Mutational analysis of a nanobody designed against UDP-glucose 4-epimerase

The target was UDP-glucose 4-epimerase: MAIKRLLVTKAAAEVIEQLKKENGELVFNQSGGCCDGTAPMCYAKSDFYVPSRNVKMGEICGCEFFIDKEQFEYFRHTEITIDVKEEKAAFGNSFSLEIDLGYQFITKSRIFTDEEYKEIEKDNL

The starting nanobody, numbered sequentially along its chain, was: QLQLVESGGGLVQAGGSMRLSCAASRNIENFGVGWHRQAPGKQRELVAKIGIRRITYADSVKGRFTISRDNTKNTVYLQMNSLKVEDTAVYYCAAYDFGEAKLYWGQGTQVTVSS

Here is the predicted structure of the unmutated complex.
């Protein structure tokens, strides 16, 4: 069984599929903040130009997920799960598409075990 | 570094019209742009925003306000028609860097609607 770095909850996947129906192709980008200022942002692919320093961390629901190359070094040993919460008060404070539906994507993370990390290095860059 | 400067605010009678402008210090073609407002004693709230293509309005201003941008002038506009006393607020221009997921704010311009 291949170990994946990037996972998505059922609740988040349902919101993503609704956003695809309304907006077409989507892209995810982890915000550039250090430590507790980072968040997964969801944009229409036509509204987002991937910065040259960003690398693809994986895919969720068929959508590419990008992160700054240097920021990714802080997440190399980390499994990342994209989840969603209800968030009506954030309307207009972000261009992330789920905000307009009253949601906010969030990350949950855990450190891989040594065995998991060895496996993910064998299978991926 | 991005700087935003609003202009065009002032005093207007209810039912009147006013146009706000926001000049950016550099090209903002690839930024989201928007207007927010803060009435006395209230939290700042979105009025209108443009991503690259999507335009969104607060329900309280739909049909009365129009946001637009002129990328050749690095300028964002808010046309406000059928103004009401409850539109009285400080209006702030905002620009959103999609790459950093960061908002930049202007200094604000006062709009006062008298009855």
């Amino acid at each position: 069984m291949a170990i994946k770095r990037l996972l998505v909850t059922k609740a988040a996947a349902e919101v993503i599929e609704q956003l695809k129906k309304e907006n077409g192709e989507l892209v995810f980008n982890q915000s550039g903040g250090c430590c507790d200022g980072t968040a997964p942002m969801c944009y229409a692919k036509s509204d987002f130009y991937v910065p040259s320093r960003n690398v693809k961390m994986g895919e969720i629901c068929g959508c590419e997920f990008f992160i700054d190359k240097e920021q990714f070094e802080y997440f190399r040993h980390t499994e990342i799960t994209i989840d969603v919460k209800e968030e009506k008060a954030a309307f207009g404070n972000s261009f992330s598409l789920e905000i307009d539906l009253g949601y906010q994507f969030i990350t949950k993370s855990r450190i891989f075990t040594d065995e998991e990390y060895k496996e993910i290095e064998k299978d991926n860059l | 570094q991005l700087q935003l400067v609003e202009s065009g605010g002032g005093l207007v009678q209810a039912g009147g019209s006013m146009r706000l402008s926001c000049a950016a210090s550099r090209n903002i073609e690839n930024f989201g742009v928007g207007w927010h407002r803060q009435a006395p004693g209230k939290q700042r709230e979105l009025v209108a925003k443009i991503g690259i293509r999507r335009i969104t309005y607060a329900d309280s201003v739909k049909g009365r306000f129009t946001i637009s941008r002129d990328n050749t002038k690095n300028t964002v506009y808010l046309q406000m028609n059928s103004l009401k006393v409850e539109d009285t607020a400080v209006y702030y221009c905002a620009a959103y860097d999609f790459g950093e997921a960061k908002l930049y704010w202007g200094q604000g311009t006062q709009v006062t609607v008298s009855s």

All structures and changes in binding described here were computed, and none was measured.

The first step, I52L in CDR2, was expected to enhance affinity. The starting nanobody had no reliable pose, whereas the new leucine lay against target D47 and Y49 and formed a backbone hydrogen bond to D47. Moving the side-chain branch away from the backbone may have eased this fit. The mutant became the parent.

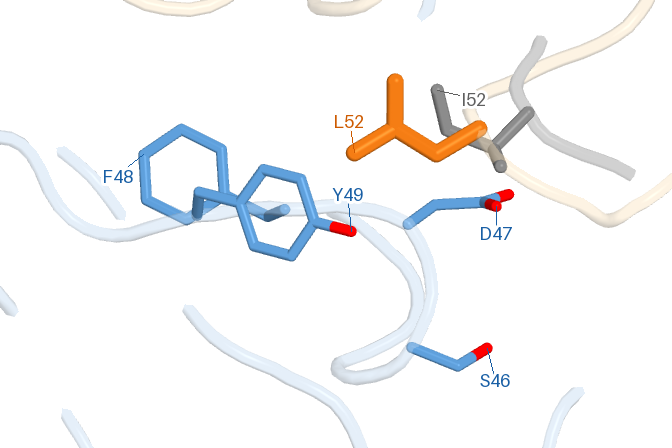
I52L beside target D47 and Y49, with the old side chain in gray, the new in orange and target residues in blue. The close-ups each come from a single predicted structure, whose polar contacts are dashed; the text counts only contacts that most of the models share.

Y96H, in CDR3, was expected to reduce affinity. The tyrosine had hydrogen-bonded to target Y43 and packed against Y43, S94 and F95. With the smaller, more polar histidine, perhaps a poorer partner for these aromatic rings, the nanobody could not be placed with confidence.

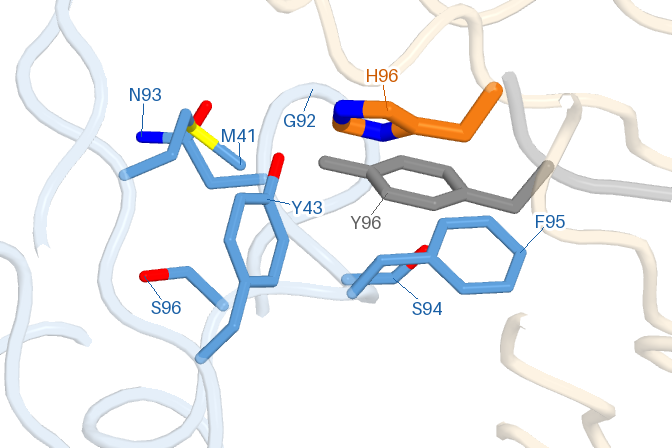
Y96H near target Y43, S94 and F95.

A reduction in affinity was also predicted for Y96S. Serine retained a hydroxyl but lacked the reach and the ring with which tyrosine had engaged target Y43 and F95, and no dependable pose emerged. The parent kept Y96.

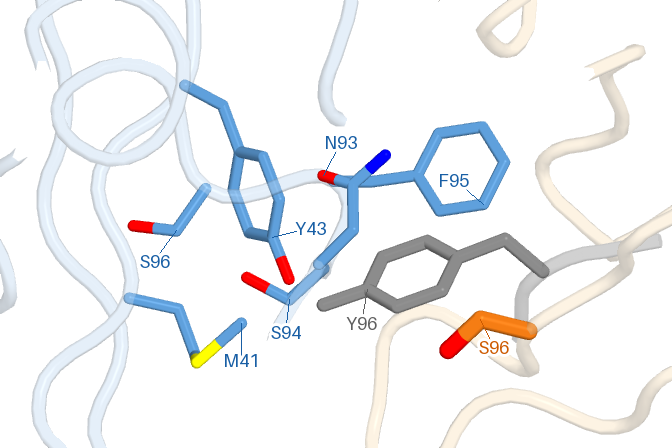
Y96S with target Y43, S94 and F95.

K49W, in CDR2, was expected to reduce affinity greatly. The lysine had rested against target F95 while forming a salt bridge with D100. Tryptophan removed the charge and added bulk, either of which might explain why the binding mode became uncertain.

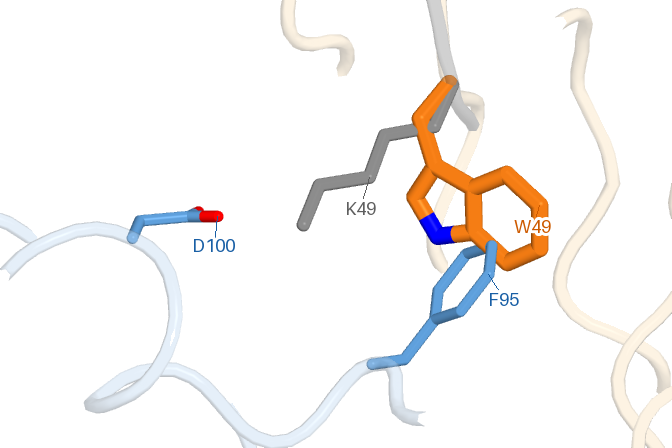
K49W laid onto the parent's pose, beside target F95 and D100.

Reversing the charge with K49E likewise brought a large predicted reduction in affinity. No convincing complex formed, possibly because glutamate would repel target D100 and offer less hydrocarbon to F95. K49 was retained.

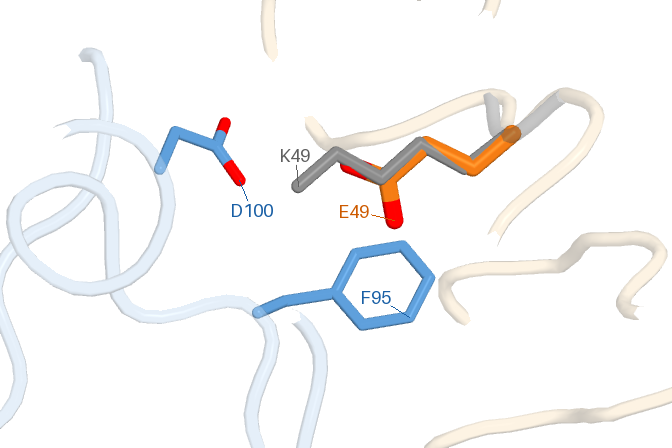
K49E overlaid on the parent's pose, with target F95 and D100.

The next step, R53K in CDR2, was expected to enhance affinity. Arginine had made a hydrogen bond to target S46 and a backbone hydrogen bond to D47, and lysine kept only the latter. The contacts therefore did not explain the gain. R53K joined I52L in the parent.

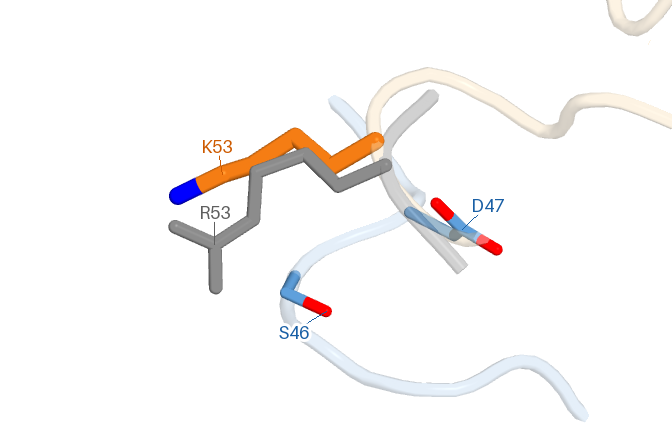
R53K next to target S46 and D47.

On this new parent, Y96H was expected to reduce affinity sharply. Histidine preserved the hydrogen bond to target Y43 and the contact with F95, but no longer packed against Y43 or S94. Nanobody F98 also lost its backbone hydrogen bond to target Y43 and its contact with F95. New contacts from nanobody A101 to target S31 and from nanobody L103 to target F95 evidently did not compensate.

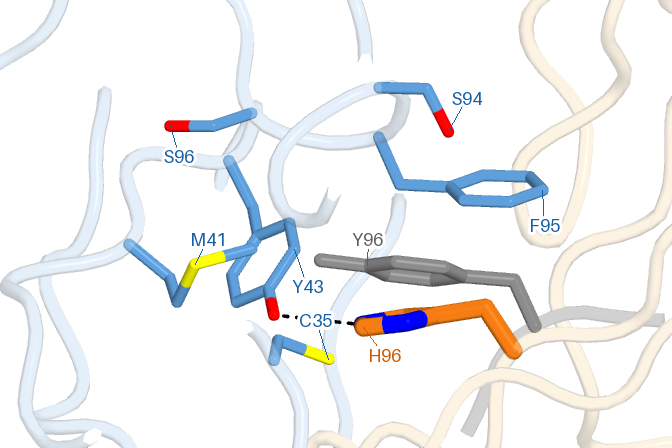
Y96H among target M41, Y43, S94 and F95.

For Y96F, the prediction was a large reduction in affinity. Phenylalanine lacked only the hydroxyl, yet the pose became unreliable. Together with the histidine result, this suggested that both the hydrogen bond to target Y43 and the packing of the full ring mattered.

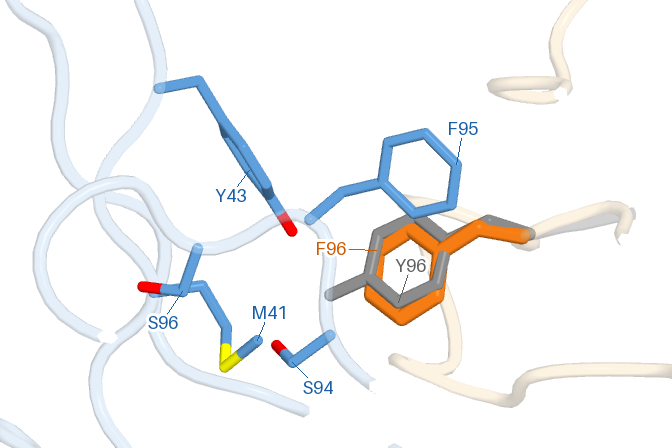
Y96F beside target Y43, S94 and F95.

Y96M was also expected to reduce affinity strongly. Flexible methionine could presumably reproduce neither the flat face that tyrosine presented to target Y43 and F95 nor its hydrogen bond, and no trustworthy pose was found. Tyrosine again stayed.

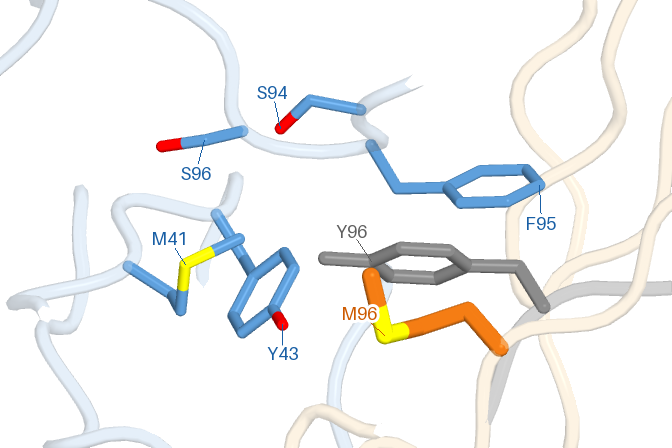
Y96M near target Y43, S94 and F95.

In CDR1 of the nanobody, G32Y was predicted to reduce affinity markedly. Glycine had only grazed target F95, and with tyrosine the placement of the nanobody was unresolved. The long, rigid ring may not have suited the available space.

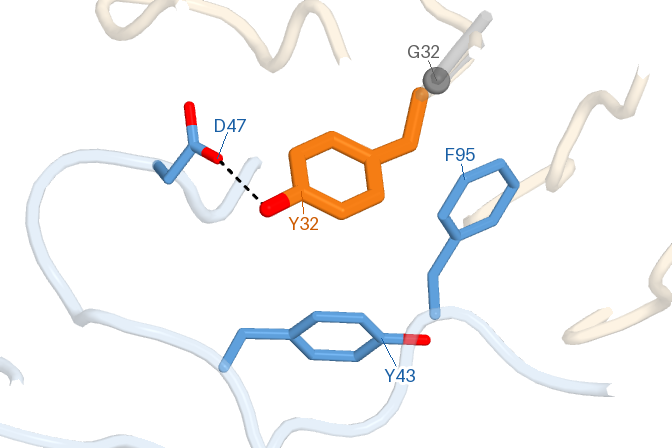
Nanobody G32Y with target Y43, D47 and F95.

Affinity was expected to be reduced by L52D. Aspartate kept the backbone hydrogen bond to target D47 but gave up the leucine's packing against D47, F48 and Y49. Nanobody K53 and R54 lost their backbone hydrogen bonds to target D47, and R54 its packing there, although nanobody F98 gained contact with that residue. An acid beside another acid probably unsettled the loop, and leucine was kept.

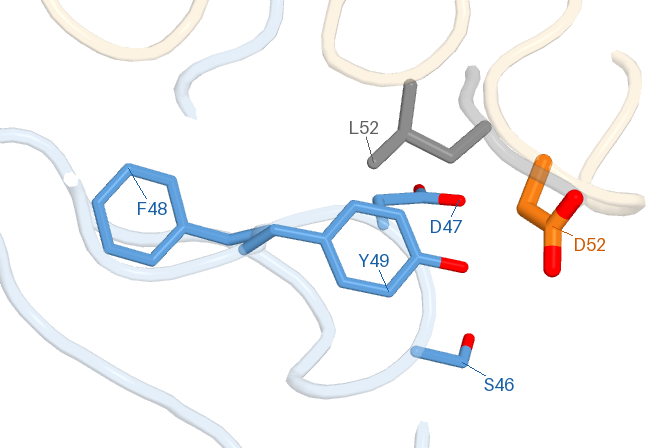
L52D beside target D47, F48 and Y49.

F98K, in CDR3, was expected to reduce affinity severely. The phenylalanine had nestled among target Y43, F48 and F95, with a backbone hydrogen bond to Y43. The lysine mutant had no credible pose, consistent with the cost of replacing a ring with a charge in a largely nonpolar cluster.

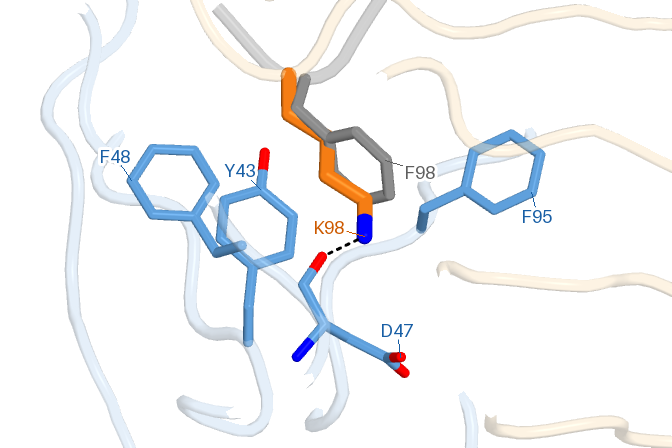
F98K among target Y43, F48 and F95.

When K49W was repeated on the current parent, a large reduction in affinity was again predicted. The lysine had still been touching target F95 and pairing with D100, and without it the complex was once more poorly defined.

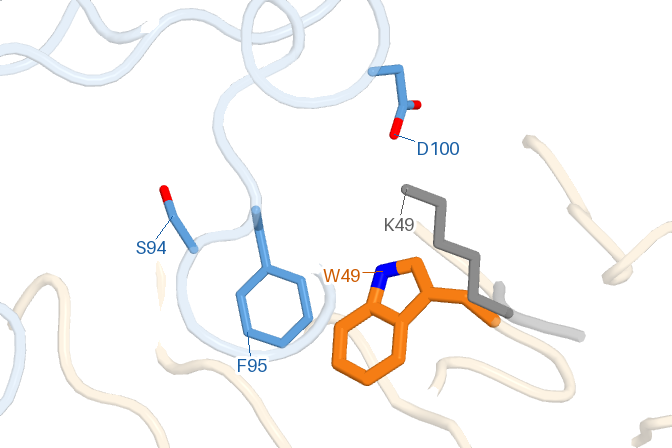
K49W near target S94, F95 and D100.

The nanobody mutation G32A was expected to reduce affinity greatly. Adding just a methyl group where glycine had brushed target F95 left no reliable pose. The contacts offered no explanation, although alanine may have restricted the backbone without supplying useful packing.

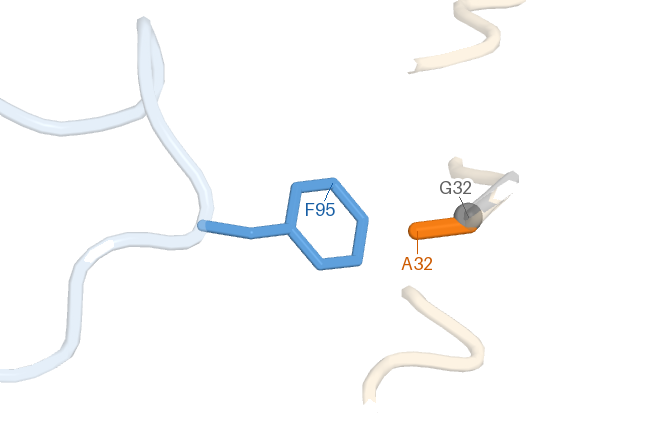
Nanobody G32A laid onto the parent's pose, beside target F95.

E100Q, in CDR3, was expected to leave affinity essentially unchanged. Glutamate and glutamine both merely skimmed target S31, G32 and G33, so the charge appeared to matter little at this edge of the interface. The parent retained glutamate.

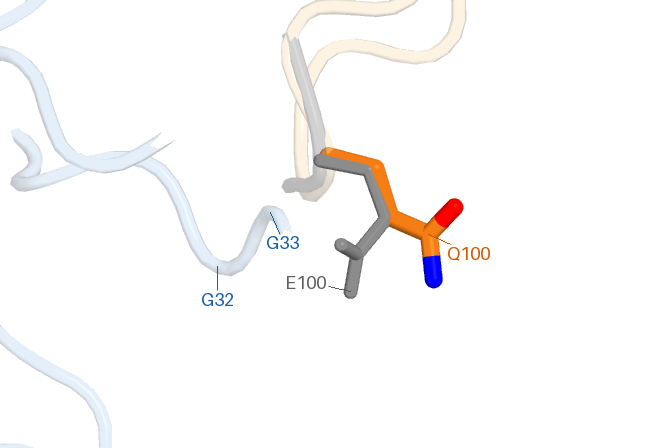
E100Q next to target G32 and G33.

At the adjacent position, A101W carried a large predicted reduction in affinity. Alanine had sat against target M41, whereas the tryptophan mutant could not be positioned reliably, perhaps because there was no room for an indole. It was not carried forward.

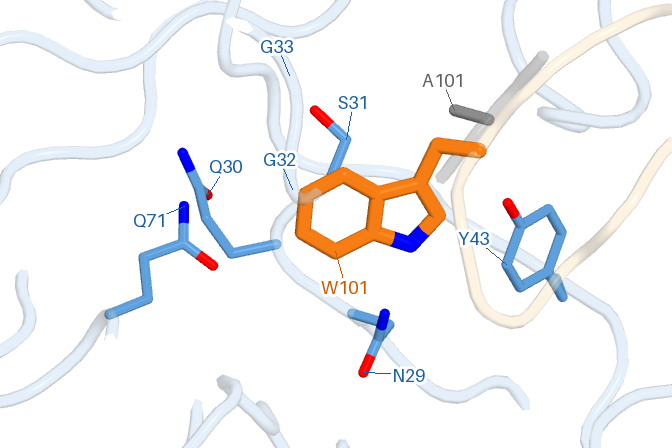
A101W overlaid on the parent's pose, near target N29, S31, G32 and Y43.

The nanobody mutation G32I was expected to enhance affinity greatly. Where glycine had scarcely reached target F95, isoleucine packed against Y43, D47, F48 and F95. The pose shifted, bringing nanobody N30 against target F48 and Y49, with a hydrogen bond to the Y49 backbone. In exchange, nanobody K49 lost its salt bridge to target D100, and nanobody L52 and K53 gave up backbone hydrogen bonds to target D47. Given the alanine and tyrosine results, a branched aliphatic group of intermediate size seemed to match this aromatic patch well enough to outweigh those polar losses. G32I was added to the parent.

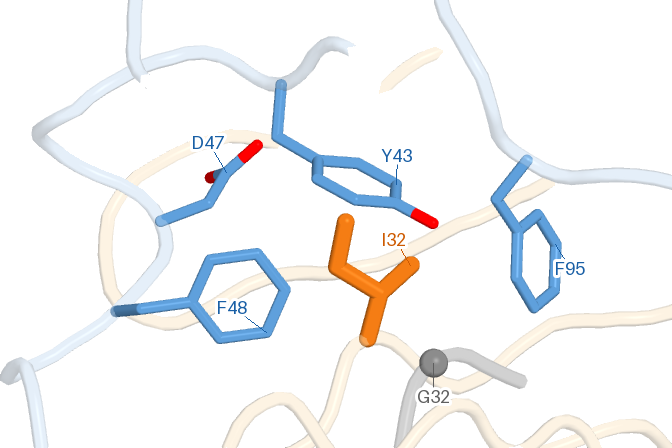
Nanobody G32I among target Y43, D47, F48 and F95.

In this background, Y96H was expected to reduce affinity steeply. The parent's tyrosine now hydrogen-bonded to target N29 and packed against Y43, F48 and F95, whereas histidine bonded to Y43 and lost F48. Nanobody K53 and R54 gained backbone hydrogen bonds to target D47, and nanobody F98 met target Y43. However, nanobody N30 lost target F48 and its bond to Y49, and nanobody I32 lost target D47. The pattern suggested a partial return to the earlier pose.

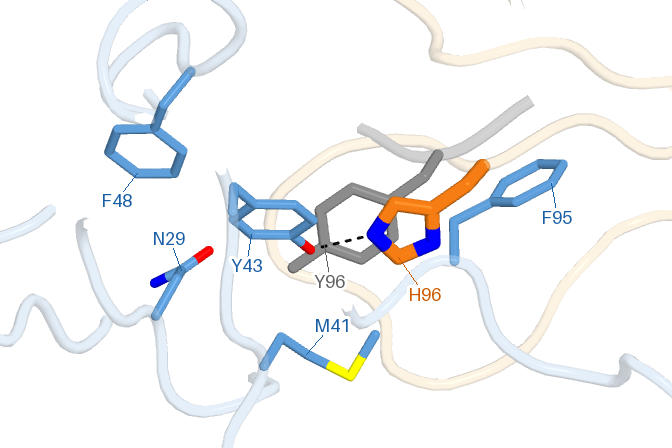
Y96H with target N29, Y43, F48 and F95.

No appreciable change in affinity was expected from L103N in CDR3. Leucine had packed against target F95, while asparagine made only glancing contact with S94 and F95, and nanobody R54 lost its packing against target N23. These contacts appeared dispensable, and the parent was left as it was.

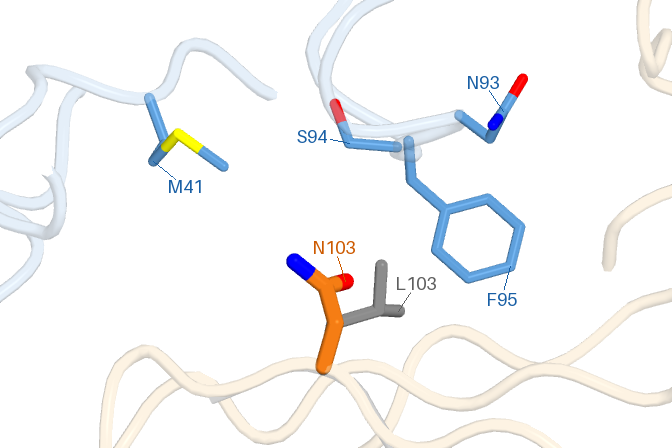
L103N near target N93, S94 and F95.

The best design combined I52L, R53K and G32I, and was expected to have greatly enhanced affinity relative to the starting nanobody: QLQLVESGGGLVQAGGSMRLSCAASRNIENFIVGWHRQAPGKQRELVAKIGLKRITYADSVKGRFTISRDNTKNTVYLQMNSLKVEDTAVYYCAAYDFGEAKLYWGQGTQVTVSS

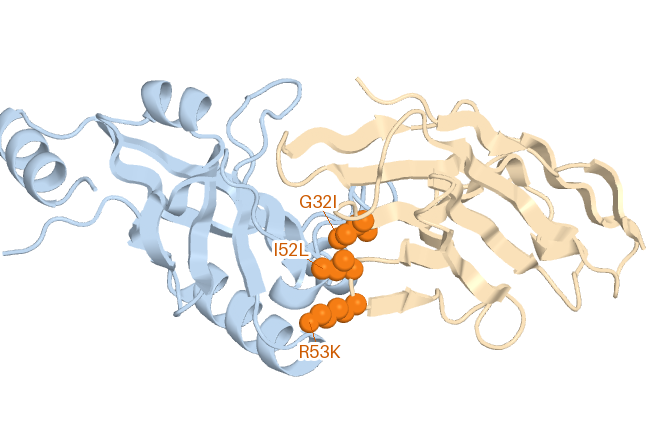
The final complex, with the target in pale blue, the nanobody in pale orange and the side chains changed by G32I, I52L and R53K as orange spheres.

Overall, the predictions favored a binder that covered target Y43, F48 and F95 with closely fitting hydrophobic side chains, although the final interface was modelled with only moderate confidence. On the nanobody, this meant isoleucine at position 32 and tyrosine at 96, whose hydroxyl also reached target N29. Phenylalanine was preferred to lysine at 98, where it finally lay against a surface that included target V27, F48, V50, P51 and F66. Framework residues H36 and L46 helped to enclose target F95, and framework R44 and W105 engaged target N93, but none of these was varied.

In CDR2, the predictions favored lysine at 49 and 53 and leucine at 52, which covered target D47 to Y49 and, in the final pose, shared a backbone-to-backbone hydrogen bond with D47. Nearby, nanobody R54 formed a salt bridge with the same aspartate. Nanobody positions 100 and 103 tolerated neutral amides. The changes predicted to be worth avoiding were acids at 49 or 52, tryptophan at 49 or 101, alanine or tyrosine at 32, lysine at 98, and every replacement tried for Y96.